# Mutating a minibinder against a nucleoside diphosphate kinase regulator

The target is the nucleoside diphosphate kinase regulator from Erythrobacteraceae.

Target sequence: MSNADQSRPAIHLLDSEADRIADLAYMSKAKAPQAAARLIEEIDRAQIHTSDSLPDDVVTMLSEVDFIDENSGTSRSVTLVWPSEANIDEGRLSILSLVGSGLIGMQQGSSIEWPDRSDTPHILRIEKVSQPARPATEGDNSL

Starting binder: SNFMDYTLEEAVEMAKYYIEKLENGEKVDKKEAKIAKKIVREKAMYSGDEDLEKLYQKLKKLA

Predicted structure:
Amino acid sequence: MSNADQSRPAIHLLDSEADRIADLAYMSKAKAPQAAARLIEEIDRAQIHTSDSLPDDVVTMLSEVDFIDENSGTSRSVTLVWPSEANIDEGRLSILSLVGSGLIGMQQGSSIEWPDRSDTPHILRIEKVSQPARPATEGDNSL
Amino acid sequence: SNFMDYTLEEAVEMAKYYIEKLENGEKVDKKEAKIAKKIVREKAMYSGDEDLEKLYQKLKKLA
Repeated sequence: MSNADQSRPAIHLLDSEADRIADLAYMSKAKAPQAAARLIEEIDRAQIHTSDSLPDDVVTMLSEVDFIDENSGTSRSVTLVWPSEANIDEGRLSILSLVGSGLIGMQQGSSIEWPDRSDTPHILRIEKVSQPARPATEGDNSL
Repeated sequence: SNFMDYTLEEAVEMAKYYIEKLENGEKVDKKEAKIAKKIVREKAMYSGDEDLEKLYQKLKKLA
């Protein structure tokens, strides 16, 4: 891989999620070494946001992500989840999967590449990010 | 070949089936093995399943 990986924009993480993602990555180095390595590298250089400062189109935990698989041209949809909630057969993609580790903190319109298979790199383009219903203080919007 | 047409368990069984045949020296249709390898590869990439990833690496060497 060229210098493109080192020149990638920093990912965007919610302050409420960043520590948990970091802890998960460090605890998973043996079981999911490639995903853990990617997460550790990206967390180290991430931009940390409050929920108010995070752009609405950034992939967070529980975001639904519509993307195009560039290798096949196929449109796909997944929800990014914590590993204990994973069920790829139902579209729930673990953050510790190779794909999930590349999606977290990426913005809509971004392209992501996994060079783990040198003869056929896997490339995805994010088409749409839909956020989950977030708990908000109900009184804030009633005024 | 669409990996979402198969469950994780089906992909695991698919990988084991082809690995066993190839290790036993049995003849396998090349097109069939290529499709299975692609399905197993993608399911492993998307699932994060450690066991399936190991099976994929083994299948990749055999097929």

All structures and binding outcomes here are computed predictions, not measurements.

## M45N

M45 sits in the binder's second helix. Its contacts are unknown, because the starting design, the initial reference, cannot be placed reliably on the target. Would M45N make the complex more or less stable?

Less stable, by prediction. The candidate's placement is also uncertain, though a short, polar amide may be a poor substitute for methionine's long, nonpolar chain.

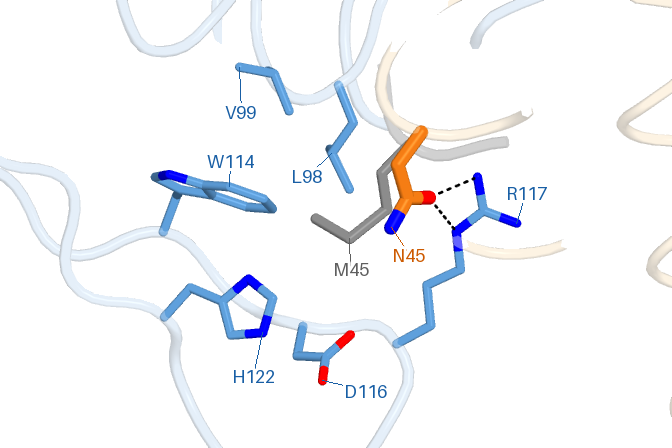
M45N near target L98, V99, W114 and H122, with the old side chain gray, the new one orange and target residues blue. Each close-up shows one of several predicted models, with close polar atoms joined by dashes; the discussion ignores those that don't recur across predictions.

## Y46W

Next along the binder's helix is Y46, whose partners are likewise unknown. Does Y46W reduce binding?

No, predicted binding holds, but without a gain the reference keeps tyrosine. No dependable pose emerges, so the result only suggests that another aromatic ring is acceptable here.

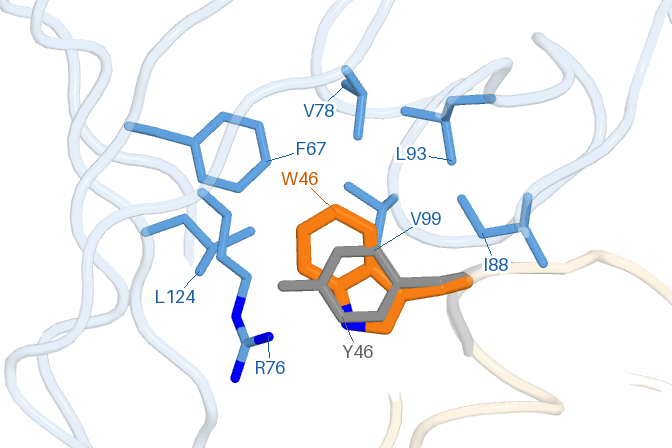
Y46W among target F67, I88, L93 and V99.

## S47D

Binder S47, also in the second helix, has no contacts that can be assigned. What's the verdict on S47D?

Unfavourable, with weaker predicted binding. Aspartate puts a negative charge in place of a small hydroxyl, but the modelled complex is too uncertain to show why that hurts.

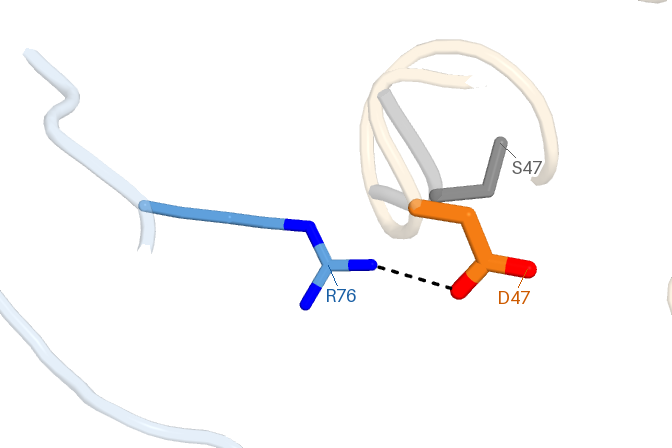
S47D near target R76, with the old binder laid onto the new pose.

## M45L

Leucine keeps binder position 45 hydrophobic, though what the methionine touches remains unclear. Gain, loss or no change from M45L?

A predicted loss, again without a trustworthy pose. Since asparagine and leucine both fall short, methionine's length or flexibility may matter as well as its nonpolar character.

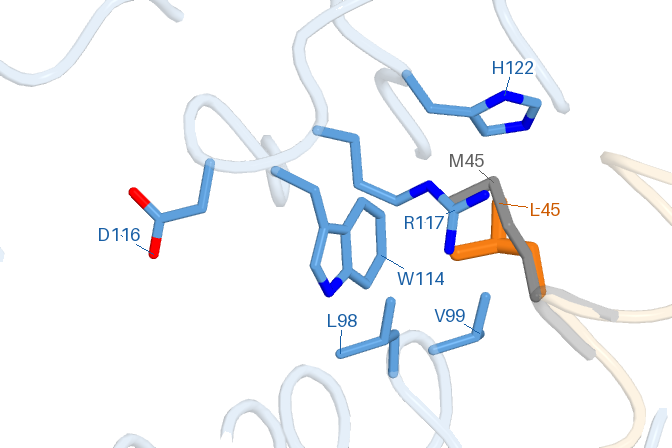
M45L beside target L98, V99, W114 and H122.

## Y46L

Y46L removes the ring and hydroxyl of binder Y46, whose contacts are still unresolved. Would the complex be more or less stable?

Less stable, the model predicts. There are no reliable contacts to interpret, but the contrast with tryptophan suggests a need for a broad aromatic surface.

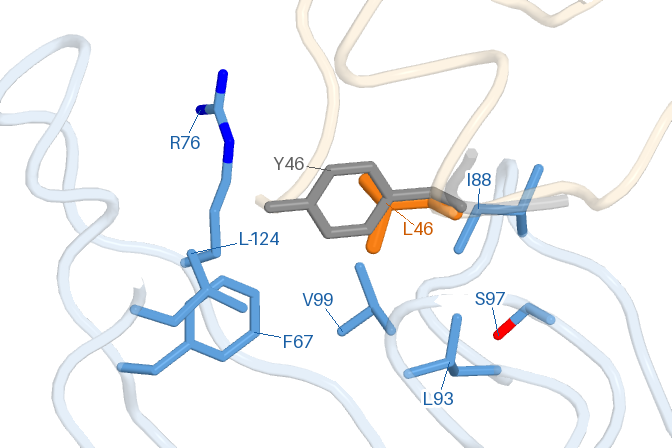
Y46L among target F67, I88, L93 and V99.

## Q57E

Q57, in the binder's third helix, has no known partners. Does adding a negative charge through Q57E reduce binding?

No, it increases predicted binding, and this candidate becomes the reference. The binder now has a definite pose, yet E57 makes no consistent target contact. The interface does not explain the gain; glutamate might steady its own helix by pairing with binder lysines a turn away.

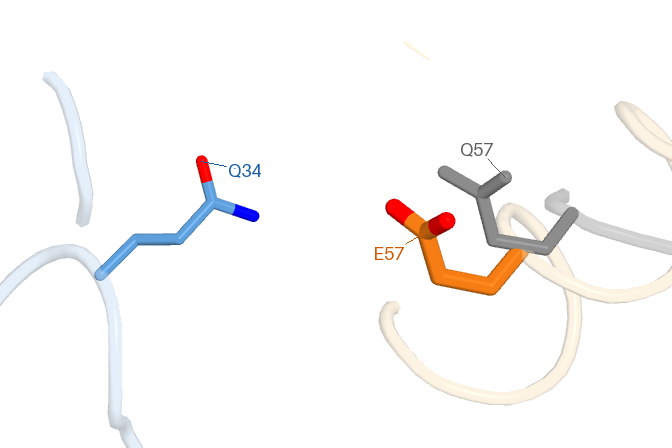
Q57E with target Q34.

## F3A

In the new reference, F3 lies in a loop at the binder's N terminus and rests against target R76. What's the verdict on F3A?

Unfavourable: predicted binding weakens, and the pose becomes uncertain. An aromatic face can lie along an arginine and attract its positive charge, a role that alanine's methyl probably cannot fill.

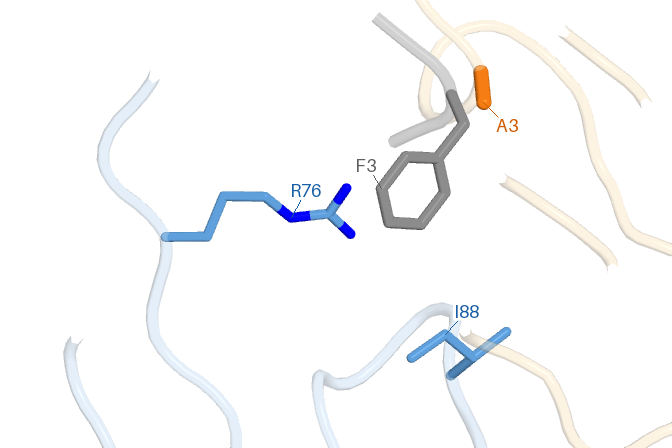
F3A near target R76 and I88.

## M45Y

Binder M45 now nestles against target L98, V99, W114 and H122, with backbone-to-backbone hydrogen bonds to L98 and V99. Gain, loss or no change from M45Y?

A large predicted loss, with no reliable placement. A rigid ring may not fit where methionine bends into place, and a misfit could also pull the backbone hydrogen bonds apart.

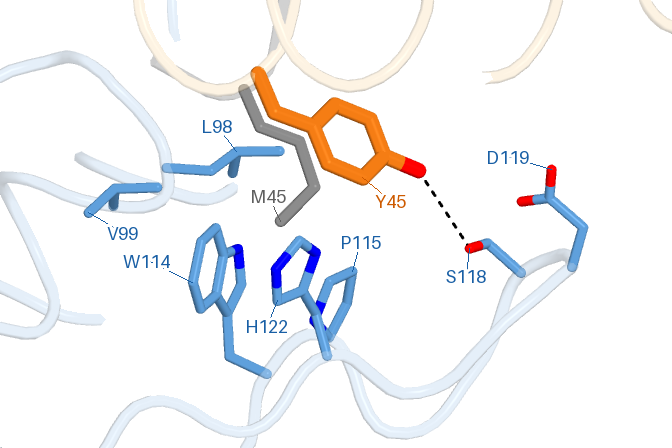
M45Y beside target L98, V99, W114 and H122.

## M45R

Arginine is long and flexible, like the binder methionine lying against target L98, V99, W114 and H122. With M45R, would the complex be more or less stable?

Far less stable, by prediction, and the binder loses its defined position. The likely cost is burying a charged, well-hydrated group among mostly nonpolar side chains.

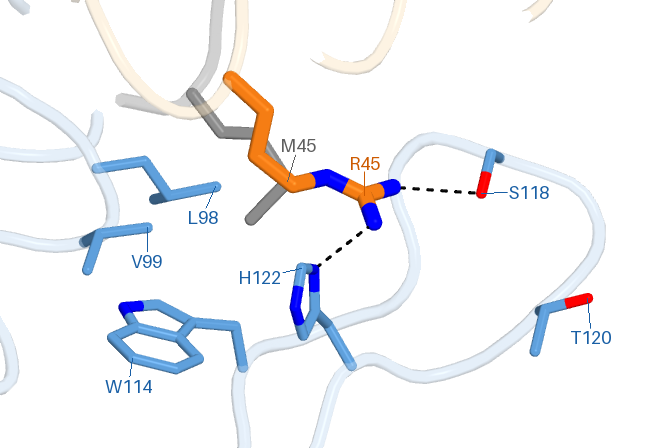
M45R with target L98, V99, W114 and H122.

## M45V

Valine offers that same target patch a small hydrophobic side chain in place of binder M45. Does M45V reduce binding?

Yes, it sharply reduces predicted binding and leaves the pose unresolved. Valine has less reach, and its branching next to the backbone suits helices poorly. Together, the substitutions here suggest a need for a long, unbranched, flexible, nonpolar side chain.

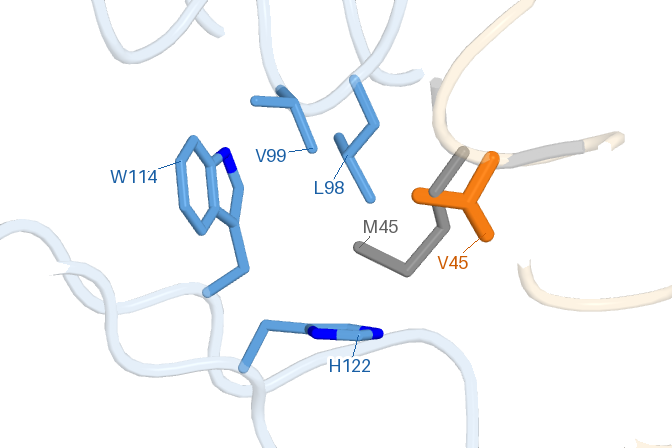
M45V near target L98, V99, W114 and H122.

## F3D

Binder F3 lays its ring against target R76, and aspartate would offer that arginine an opposite charge instead. What's the verdict on F3D?

Unfavourable, with weaker predicted binding. The candidate has no settled pose in which to judge a salt bridge. Since alanine also falls short, the ring's broad surface probably matters, and a short acidic side chain does not seem to replace it.

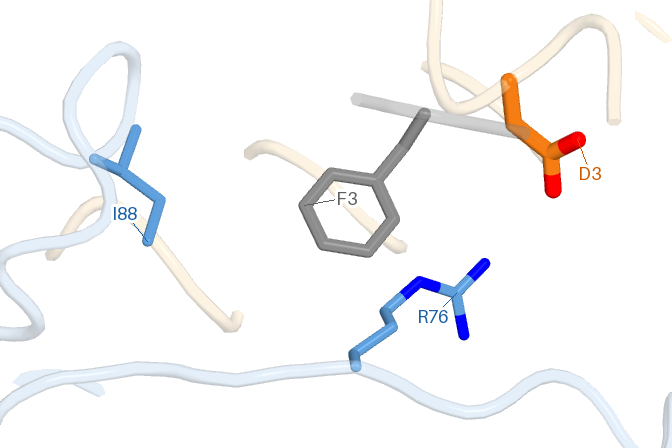
F3D near target R76 and I88, with the candidate laid onto the earlier design's pose.

## L8V

L8, in the binder's first helix, hydrogen bonds through its backbone to target D89. Gain, loss or no change from L8V?

Essentially no change in predicted binding, so the reference keeps leucine. V8 makes the same bond, which plausibly depends little on the side chain. Elsewhere, binder E42 gains a salt bridge to target R76 while binder S47 loses touch with target I88, changes that may offset each other.

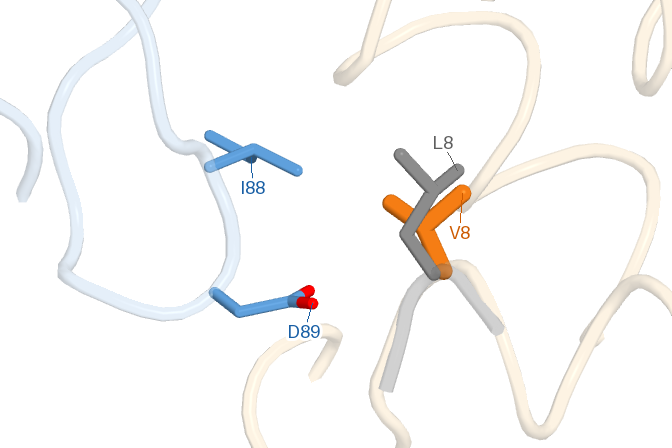
L8V beside target I88 and D89.

## D51K

D51, in the binder's third helix, has no regular partner on the target. If D51K reversed its charge, would the complex be more or less stable?

More stable, by prediction, and D51K joins Q57E in the reference. K51 has no regular target partner either, but binder E42 now rests against target H122, and binder Y56 hydrogen bonds to target D116. The effect is probably indirect: lysine may ease repulsion beside binder D49 and E50 and let the helices settle differently.

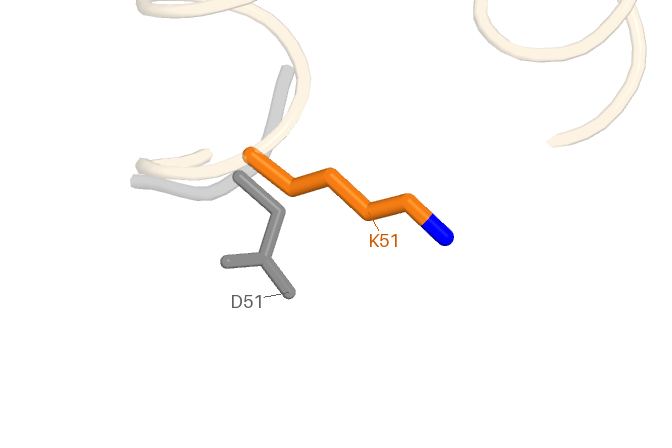
D51K, with no target residue close enough to be drawn.

## N2D

N2, in the binder's N-terminal loop, hydrogen bonds to target R76. Does N2D reduce binding?

No, it increases predicted binding, and the mutation is carried into the reference. D2 forms a salt bridge with R76. Aspartate has nearly the same shape as asparagine, so it probably adds charge attraction to a contact that already fits. Unlike F3D, it supplies that charge while keeping the neighbouring ring.

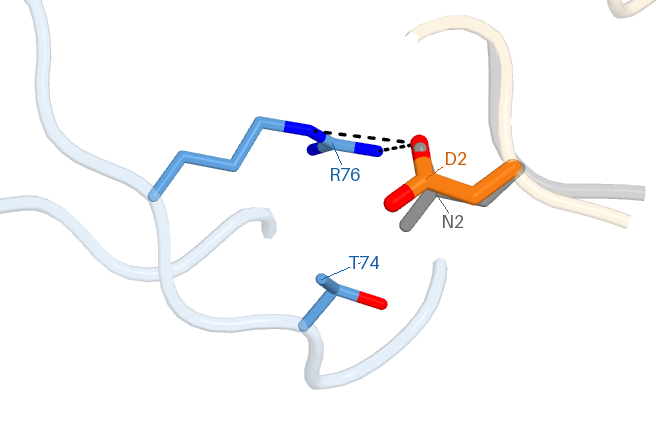
N2D beside target T74 and R76.

## Y46T

In the reference, binder Y46 sits among target F67, I88, L93, V99 and H122, and also hydrogen bonds to H122. Threonine carries a hydroxyl on a much smaller side chain. What's the verdict on Y46T?

Strongly unfavourable: predicted binding is far weaker, and the binder can no longer be placed with confidence. Threonine probably neither fills this hydrophobic pocket nor reaches H122. That fits a preference for a large aromatic, with tryptophan tolerated and leucine falling short.

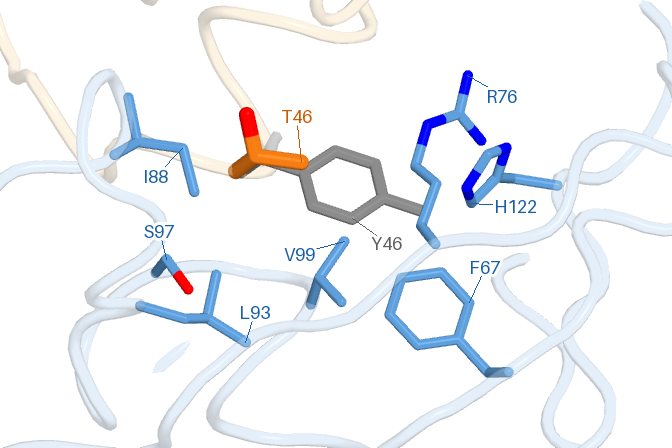
Y46T among target F67, I88, L93, V99 and H122, with the candidate laid onto the earlier design's pose.

## I35E

I35 is a hydrophobic residue in the binder's second helix that makes no lasting contact with the target. Gain, loss or no change from I35E?

A predicted gain, and the candidate becomes the reference. E35 makes no lasting target contact either, so the interface offers no explanation. Glutamate may suit a water-facing position better and could pair with nearby binder lysines.

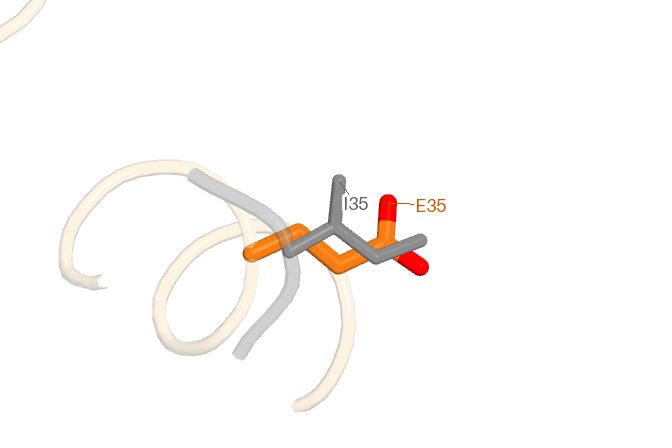
I35E, with no target residue near enough to show.

## N2D/I35E/D51K/Q57E

The best design overall carries N2D/I35E/D51K/Q57E. It is predicted to bind far better than the start, with a confidently modelled interface.

Final binder: SDFMDYTLEEAVEMAKYYIEKLENGEKVDKKEAKEAKKIVREKAMYSGDEKLEKLYEKLKKLA

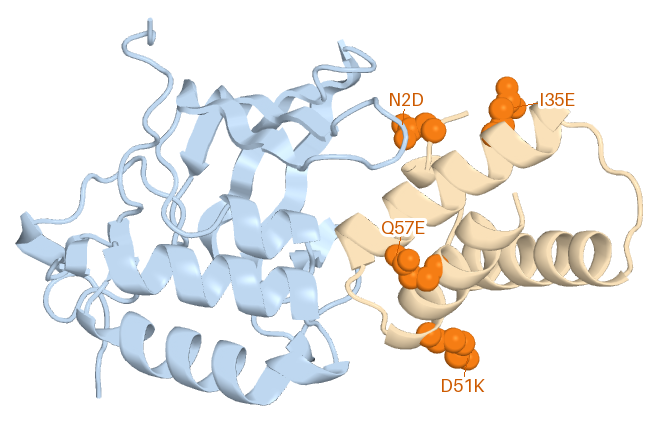
The whole final complex, with the target pale blue, the binder pale orange and the side chains of N2D/I35E/D51K/Q57E as orange spheres.

## What does this target want from a binder?

The predictions favour two neighbouring anchors on the binder's second helix. Position 45 suits a slender, flexible methionine, lying against target L98, W114 and H122 while its backbone hydrogen bonds to L98 and V99. Position 46 suits a large aromatic among target F67, I88, L93 and V99, with tyrosine also hydrogen bonding to H122.

At target R76, the predictions favour an acid at binder position 2 together with a ring at position 3. In the final model, binder R41 and K43 form salt bridges with target D116 and D89 respectively, though neither is tested by mutation. Binder position 8 reaches D89 through its backbone and accepts leucine or valine. Glutamate at binder positions 35 and 57 and lysine at 51 improve predicted binding without consistently touching the target, perhaps by supporting the binder's fold.

The changes to avoid, by prediction, are polar, charged, branched or aromatic replacements for binder M45, smaller nonaromatic side chains at 46, aspartate at 47 beside target I88, and loss of the ring at 3.